# Fitting an antibody to a mixed aromatic and acidic sheet

The site on this YcgL domain-containing protein poses a mixed chemical problem. Its strands expose tyrosines and aliphatic side chains, with carboxylates close by, so a binder has to cover nonpolar surface without leaving polar groups buried and unpaired. Our binder is an antibody Fv. Every structure is modeled, and every binding outcome is a prediction rather than a measurement.

Target sequence: MQPFHVYLYGPSQGPIATSFEDAADRLEQEPRLHFEPDGSFVWSLDAKEQIYGMLYDAQQQLQYVDLQGHCRLEIWQRLIVAIAGESADKCEVMVIPSRELKDLQAFERSKWGPLD

Starting Fv: VH: QVQLVESGGGVVRPGRSLRLSCAASGFSIFPASFNWVRQAPGKGLEWVAYINPVSIEIYYRDSVKGRFTISRDDSKNTLYLQMNSLRTEDTAVYYCARLPKGRISDESNSEKVFVWGLGTTVTVSS VL: DIVMTQSPLSLSVTPGEPASISCRSSQSLLQGPPFNHLDWYLQKPGHSPQLLIYLGSNRASGVPDRFSGSGSGTEYTLKISRVEAEDVGVYYCMQHLLYPLTFGQGTKLEIK

Structure prediction before any mutation:
């Protein structure tokens, strides 16, 4: 699996329409995901699927999320739903270090190939 | 009570090795990331090394790369710094620390996300 | 490496008077926005460092409101509106945008 490093945003590099607390609650429900009060988390499924993240919030919304790791597409999609909830489909990613902005479908095609 | 306590410092000659330990109590080091930071006598703070919870990312300052090794044993709730080929410029008080990078505005959680150890002294002299 | 430059390196302040410490980075610490990846620490004599300000402007828990942080990008300021005797020590800025993490040189604050 190829590693990724991205910043997750809402539409137009804007905030994700969810609170820190709601995202934390959803993330903490995932098995083998370990969430810390500073907004950092580790999702360690095995040596081949490990994700480190950091939530950054202000004004009662997530402003962006720093995500690094490697996983299957299914795990990635569950992660985005856990972070963003109902706003998941509206998220965009900035690929690091290039800072190229992509919508989720474009990023997923670039990383895991064509969606079935 | 959340605490980090370093040990293993001492006086050694150049070229020798020391292993520092950092024991955590009152909290689990997993799944947190940790740093070693040092301070030479009368000098400022200097970052040394970083390790993440599953050792995915490990970073060193350039002057210690190849000589120092950071590690962790989550079952013993302890961080380590193996220091080989010690030089006089490595003389310092060594702290282990969880340094903040994200949110710490919640007073009930502030001591869990920002913690400095008490320090252990390493002296490298001929 | 991101170089952090503090000024002044030493301050002598009459109790009750304000103090101001500046910190400049060799490149922008802004990410997001609005997050400035810059913290301020105080190391009192004989103690480990303690966090004062995180992410540019947020006071850590238990820090008196006479401490404030401001700035963005490459220029940051720590202000103490009224210096008290307990504020004696060395103040450091630190960036955590990129590894290696780097500190400013420190500013020693003393009471006249």
């Amino acid at each position: 699996m190829q590693p990724f490093h991205v910043y997750l945003y809402g539409p137009s590099q804007g905030p994700i329409a969810t609170s820190f607390e709601d995202a934390a609650d959803r993330l903490e429900q995932e098995p083998r995901l370990h969430f810390e009060p500073d907004g950092s988390f580790v999702w360690s499924l095995d040596a081949k699927e490990q994700i480190y993240g950091m939530l950054y919030d202000a004004q009662q919304q997530l402003q962006y999320v720093d995500l690094q790791g490697h996983c299957r597409l299914e795990i990635w999609q569950r992660l985005i739903v856990a972070i963003a909830g109902e706003s998941a489909d509206k998220c965009e990613v900035m690929v690091i270090p290039s800072r190229e902005l992509k919508d989720l479908q474009a990023f997923e095609r670039s990383k895991w190939g064509p969606l079935d | 009570q959340v605490q980090l306590v370093e040990s293993g410092g001492g006086v050694v000659r150049p070229g020798r090795s020391l292993r520092l330990s950092c024991a955590a109590s009152g909290f689990s080091i997993f799944p947190a990331s940790f740093n070693w930071v040092r301070q030479a006598p009368g000098k400022g703070l200097e970052w040394v090394a970083y390790i993440n919870p599953v050792s995915i990312e490990i970073y060193y300052r350039d002057s210690v790369k190849g000589r120092f090794t950071i590690s962790r044993d989550d079952s013993k709730n302890t961080l380590y710094l193996q220091m080989n080929s010690l030089r006089t410029e490595d003389t310092a008080v060594y702290y282990c620390a969880r340094l903040p990078k994200g949110r710490i505005s919640d007073e009930s959680n502030s001591e869990k996300v920002f913690v400095w150890g008490l320090g252990t002294t390493v002296t490298v002299s001929s | 490496d991101i170089v952090m430059t503090q000024s002044p390196l030493s301050l002598s302040v009459t109790p009750g008077e304000p103090a101001s410490i500046s910190c400049r980075s060799s490149q922008s610490l802004l990410q997001g926005p609005p997050f400035n990846h810059l913290d301020w620490y105080l190391q009192k004599p004989g103690h480990s460092p303690q966090l004062l300000i995180y992410l540019g402007s947020n006071r850590a828990s238990g820090v008196p409101d006479r401490f404030s942080g401001s700035g963005s990008g490459t220029e940051y300021t720590l202000k103490i509106s009224r210096v008290e005797a307990e504020d004696v020590g060395v103040y450091y800025c630190m960036q955590h945008l990129l590894y290696p993490l780097t500190f400013g040189q420190g500013t020693k604050l003393e009471i006249k």

The prefixes H: and L: mark the heavy and light chains, and unprefixed residues belong to the target. Numbering is sequential along each chain.

At the start, CDR-H1 and CDR-H2 lie over His34, Val42 and Gln50. In CDR-H3, H:Arg98 pairs with Glu36 and Asp38, and H:Arg103 with Glu21 and Asp57. CDR-L1 covers Tyr7, Tyr56 and Tyr64. Each mutant is compared with its parent, the best design so far.

## 1. H:S110L + H:V113Y + L:G32S

The predicted effect is weaker binding than the parent's. H:Tyr113 rests on Pro37, where valine met Asp38, and L:Ser32 loses the glycine's backbone hydrogen bond to Tyr9. Neither residue at H:110 holds a steady contact. Either of the altered contacts could explain the drop, and the parent stays.

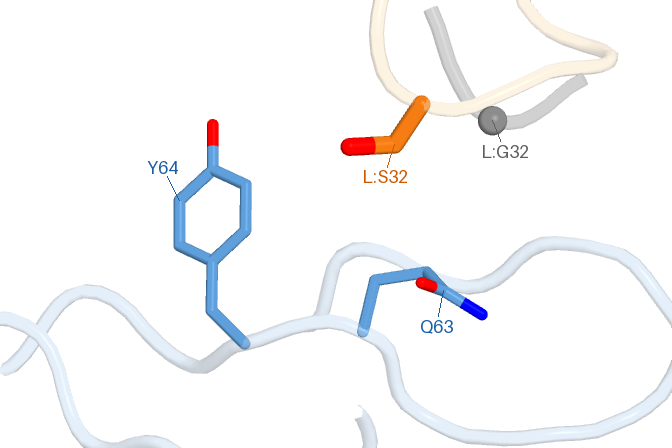
L:G32S near Gln63 and Tyr64, with the old binder laid onto the new pose, the old side chain gray, the new one orange and target residues blue. Dashes in these pictures mark polar contacts in a single prediction; the description keeps to bonds found in a majority of the models.

## 2. H:E57D + H:G102F + L:P33E

Against the parent, this mutant computes as far worse. The original residues only graze the target: H:Glu57 at Gln68, H:Gly102 at Asp38, Met54 and Tyr56, and L:Pro33 at Gln63. The mutant cannot be placed reliably and is dropped. Crowding by phenylalanine is plausible, but there are no new contacts to inspect.

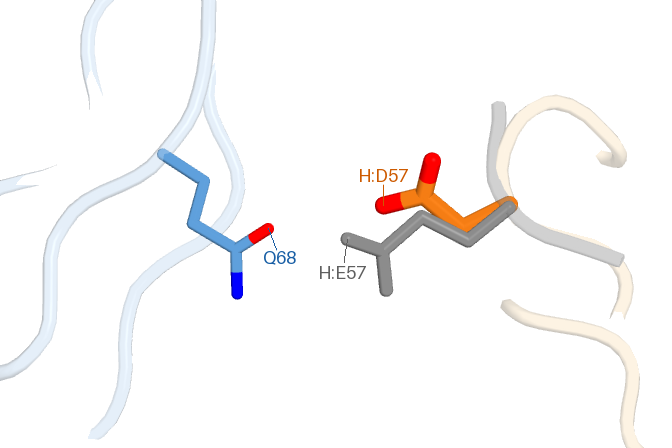
H:E57D beside Gln68, with the mutant laid onto the parent's pose.

## 3. H:F30L + H:S33E + L:Q31E

This Fv is predicted to hold the target far better than the parent. L:Glu31 keeps the glutamine's contacts with Tyr7 and Tyr64 and adds a hydrogen bond to Tyr9 and a salt bridge to Arg99. H:Glu33 lies against Tyr52 and hydrogen-bonds to it, where serine hardly reached. H:Leu30 takes over the phenylalanine's contact with His34.

Nearby, H:Pro31 gains Ser40 and Phe41, and H:Asn52 bonds to Gln68, though the salt bridges to Glu36 and Glu21 lapse. Carboxylates are good partners for tyrosine hydroxyls and arginine, which probably helps, but the credit cannot be divided. All three substitutions carry forward.

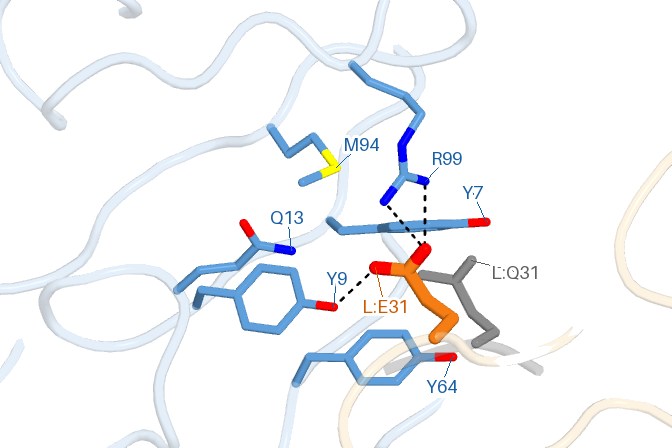
L:Q31E among Tyr7, Tyr9, Tyr64 and Arg99.

## 4. H:P31Y + H:Y50A + H:R103I

Predicted affinity is similar to the parent's. H:Tyr31 keeps His34 and Glu36 but trades Ser40 and Phe41 for Val42, while H:Ala50 gives up a marginal contact with Gln68. H:Ile103 loses the arginine's packing on Phe20, its Pro37 hydrogen bond and its Asp57 salt bridge. New bonds from H:Arg98 to Glu36 and from the H:Lys101 backbone to Tyr56 may compensate. The parent is retained.

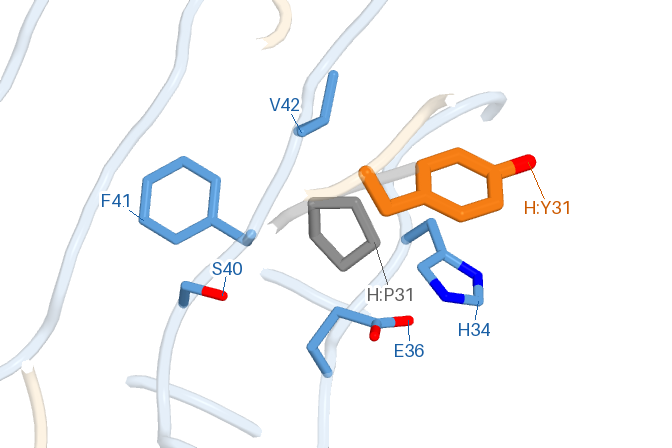
H:P31Y beside His34, Glu36, Ser40, Phe41 and Val42.

## 5. H:V113Y

This mutant is expected to bind less tightly than the parent and is set aside. Tyrosine keeps the valine's Asp38 contact and adds a hydrogen bond to Glu36. However, H:Lys101 leaves Tyr56, and the hydrogen bonds from H:Gly102 to Asp57 and from H:Arg103 to Pro37 disappear. The larger ring may unsettle CDR-H3, which would also fit mutant 1.

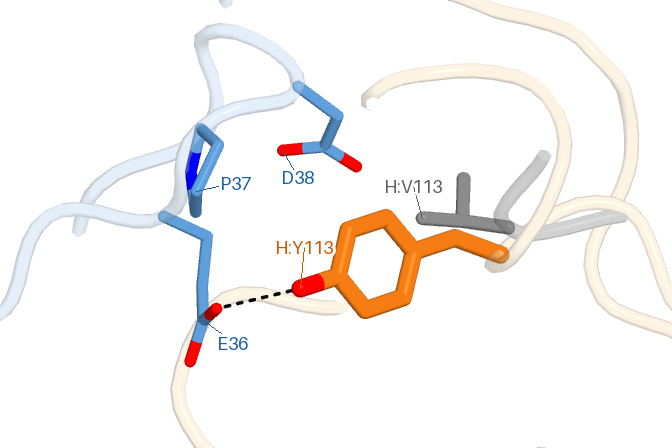
H:V113Y beside Glu36, Pro37 and Asp38.

## 6. H:L30I

The substitution reduces predicted binding, so the parent stands. Leucine lies against His34, whereas isoleucine meets Val42, and H:Ile56 loses Pro3. The two isomers have similar size and hydrophobicity, so the difference is probably shape: branching at the beta carbon seems less suited to reaching the histidine.

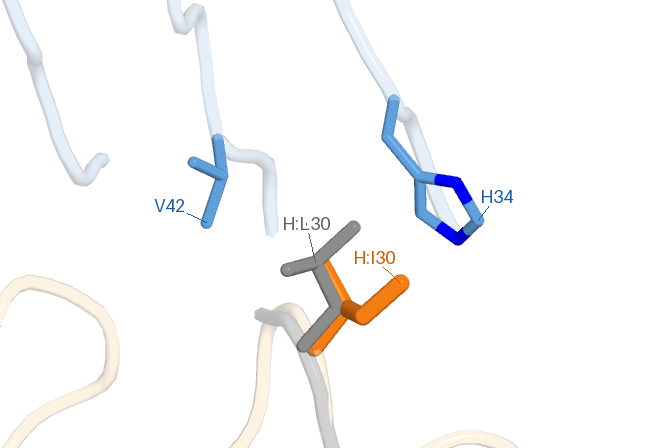
H:L30I with His34 and Val42.

## 7. H:R103N + H:S108T + L:E31D

The prediction comes out far worse than the parent's, with no dependable binding mode. In the parent, which we keep, H:Arg103 pairs with Asp57, L:Glu31 pairs with Arg99, and H:Ser108 skims Pro37 and Asp38. Asparagine removes a charge and aspartate shortens the carboxylate's reach, so both chains may lose their hold together.

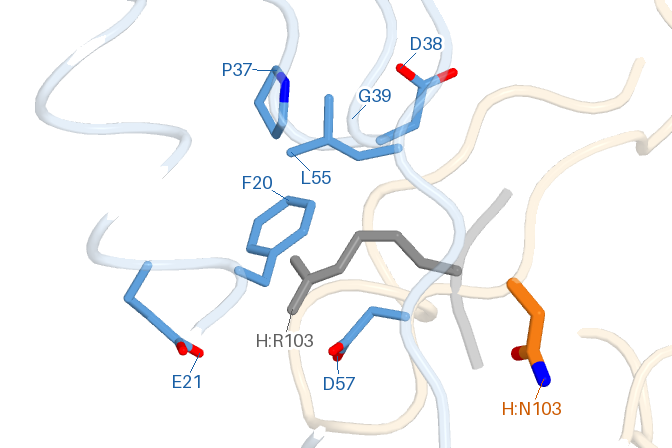
H:R103N with Phe20, Glu21, Pro37, Asp38 and Asp57.

## 8. H:L30I + H:S108M + L:E31A

In the model, this Fv holds the target far less well than the parent. L:Ala31 still touches Tyr64 and bonds to Tyr9 through its backbone, but loses Tyr7 and the Arg99 salt bridge. H:Ile30 leaves His34, H:Met108 finds no steady partner, and H:Pro31 loses Ser40 and Phe41. Removing the carboxylate plausibly adds to the cost already seen for isoleucine. None is kept.

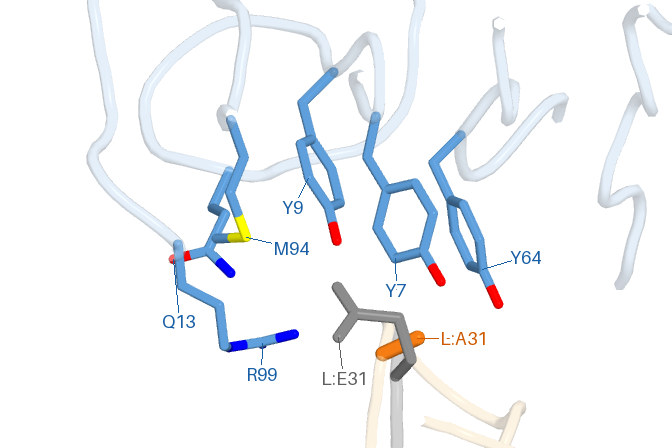
L:E31A among Tyr7, Tyr9, Tyr64 and Arg99.

## 9. H:G102H

Computed affinity is far lower than that of the parent, which stays. Glycine makes a main-chain hydrogen bond with Asp57, while histidine merely brushes Met54 and Tyr56. H:Ser105 picks up Asp57, but H:Arg103 loses its Pro37 bond and H:Pro31 loses Ser40 and Phe41. The loop probably needs glycine's small size or backbone freedom here.

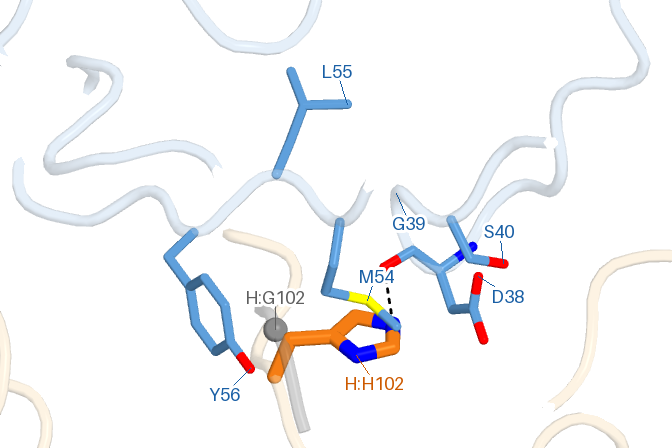
H:G102H near Asp38, Met54 and Tyr56.

## 10. H:P53V

This mutant is predicted to bind far less tightly than the parent and is discarded. Valine keeps the proline's Tyr52 contact and adds Val42, yet H:Pro31 comes away from His34, Ser40 and Phe41. The rigid proline ring may shape CDR-H2 so that neighboring CDR-H1 can seat itself.

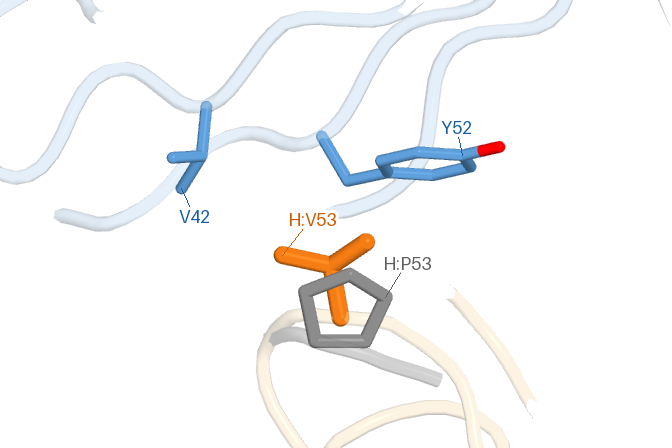
H:P53V with Val42 and Tyr52.

## 11. H:P31Q + H:K101F + H:G102V

The modeled effect is a large loss of binding relative to the parent. H:Gln31 adds hydrogen bonds to Ser40 and the His34 backbone. But H:Phe101 only grazes Tyr56, where lysine sat firmly, and H:Val102 loses the main-chain bond to Asp57. Given mutant 9, replacing the glycine is the leading suspect. The parent is unchanged.

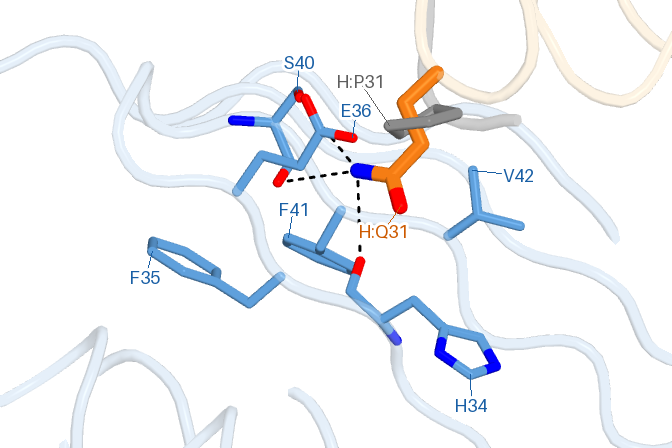
H:P31Q beside His34, Glu36, Ser40, Phe41 and Val42.

## 12. H:R98S + H:R103W + L:F35W

Compared with the parent, the prediction is far worse, and no convincing complex emerges. The substitutions remove the cationic partners of Asp38 and Asp57 and enlarge a ring already fitted against Tyr56, Asp57, Ala58 and Gln63. Lost charge pairing and crowding are both plausible causes, and nothing carries forward.

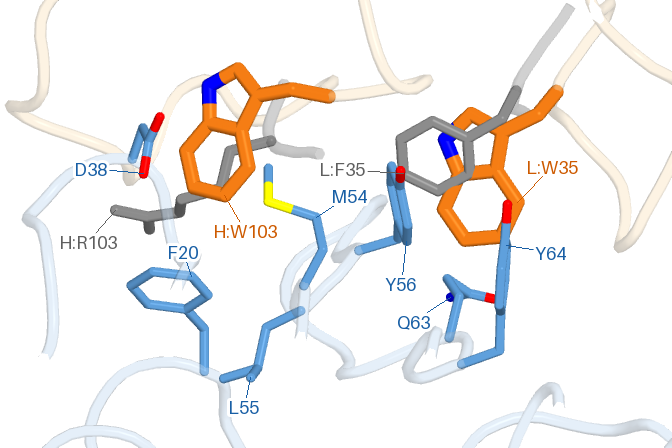
H:R103W and L:F35W with Phe20, Asp38, Tyr56, Gln63 and Tyr64.

## 13. H:V54L

The leucine mutant is predicted to hold the target better and becomes the parent. Valine touches Gln50, Ile51 and Tyr52, whereas leucine in this model retains only Gln50. H:Lys101 also loses Tyr56, and H:Gly102 its bond to Asp57. The contacts do not explain the gain.

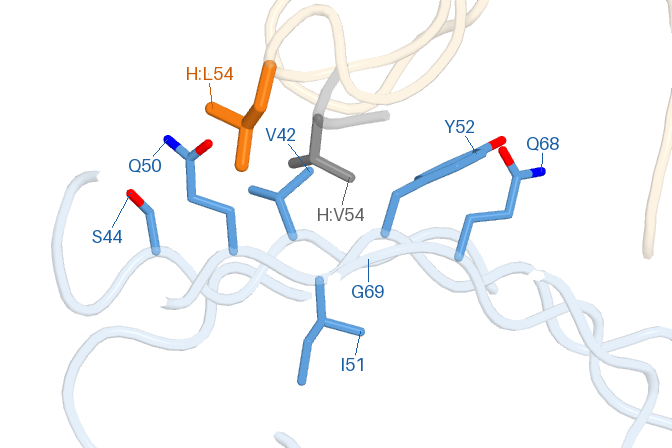
H:V54L near Val42, Gln50, Ile51 and Tyr52.

## 14. H:I56L + H:I104K + L:P34I

Expected affinity is lower, and the parent remains. H:Leu56 keeps Tyr52, Gln68 and Gly69 but loses Ile51. H:Lys104 meets Phe20 and gives up the isoleucine's main-chain bond to Asp57. L:Ile34 covers Ala58 and Gln59 just as proline does, which points suspicion toward the heavy chain.

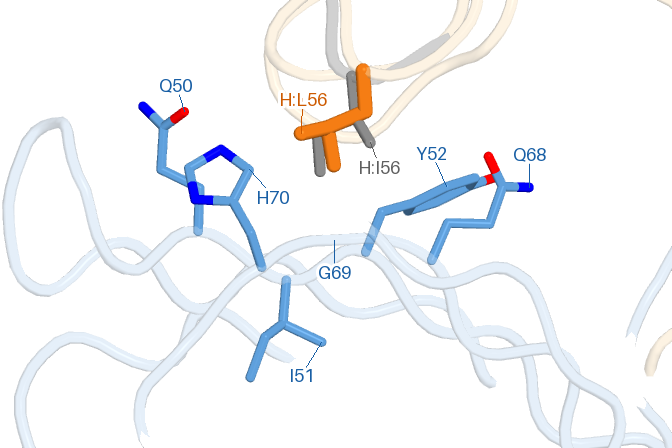
H:I56L among Ile51, Tyr52, Gln68 and Gly69.

## 15. L:P34I + L:H37F + L:L101I

This mutant is modeled to bind more tightly than the parent. L:Ile34 keeps Ala58 and Gln59 and now reaches Gln63. L:Phe37 stays against Tyr56 without the histidine's hydrogen bond to Tyr64, and H:Lys101 returns to Tyr56. Neither residue at L:101 has a steady target contact. Better nonpolar coverage may be responsible, though no substitution is isolated. All three carry forward.

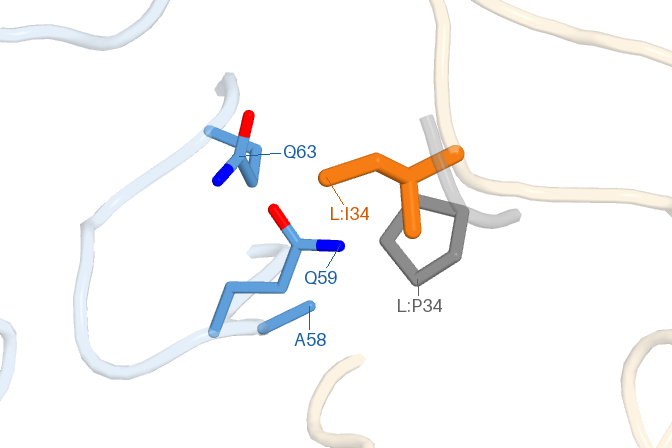
L:P34I beside Ala58, Gln59 and Gln63.

## 16. H:N52A + H:I104K + L:L97F

Predicted binding falls relative to the parent, so the set is dropped. H:Ala52 cannot make the asparagine's hydrogen bond to Gln68. H:Lys104 again meets Phe20, losing Ala58 and the Asp57 backbone bond. L:Phe97 just reaches Arg99, where leucine had no steady contact, and CDR-H1 loses some packing. The missing hydrogen bonds are a reasonable explanation.

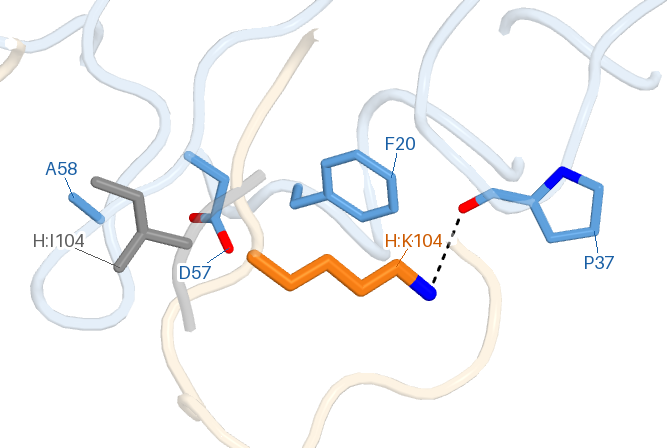
H:I104K with Phe20, Pro37, Asp57 and Ala58.

## The resulting design

Mutant 15 is the best overall, with a confidently modeled interface and far better predicted binding than the start. It carries H:F30L + H:S33E + H:V54L + L:Q31E + L:P34I + L:H37F + L:L101I.

Final Fv: VH: QVQLVESGGGVVRPGRSLRLSCAASGFSILPAEFNWVRQAPGKGLEWVAYINPLSIEIYYRDSVKGRFTISRDDSKNTLYLQMNSLRTEDTAVYYCARLPKGRISDESNSEKVFVWGLGTTVTVSS VL: DIVMTQSPLSLSVTPGEPASISCRSSQSLLEGPIFNFLDWYLQKPGHSPQLLIYLGSNRASGVPDRFSGSGSGTEYTLKISRVEAEDVGVYYCMQHLLYPITFGQGTKLEIK

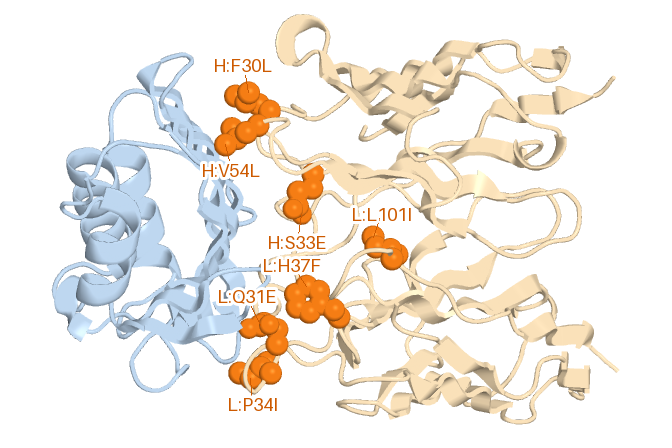
The final complex, with the target pale blue, the binder pale orange and side chains that differ from the start as orange spheres.

## What this target wants

On the light chain, the predictions favor a long carboxylate at L:31, able to lie against Tyr7 and Tyr64 while reaching Tyr9 and Arg99. Beside it, hydrophobic L:Ile34, L:Phe35 and L:Phe37 cover the surface around Tyr56, Ala58 and Gln63. These preferences all come from combined substitutions.

On the heavy chain, single substitutions favor leucine over isoleucine at H:30, proline over valine at H:53, and leucine over valine at H:54. H:Pro31 covers His34, Glu36, Ser40 and Phe41, while H:Asn52 and H:Glu57 hydrogen-bond to Gln68 and His5. H:Glu33 is less certain: it ends up against Tyr52 without its earlier hydrogen bond, and near the like charge of Asp66.

In CDR-H3, the favored arrangement has glycine at H:102, a compact valine at H:113, and H:Ile104 pairing its backbone with Asp57. H:Arg98 and H:Arg103 answer the acids Asp38, Glu21 and Asp57, although isoleucine at H:103 is tolerated in one combination.

The predictions argue against bulk at H:102 and tyrosine at H:113, and more tentatively against lysine at H:104 or a shorter side chain at L:31. They also favor judging a substitution across the whole interface, since a new local contact often comes with losses in a neighboring loop.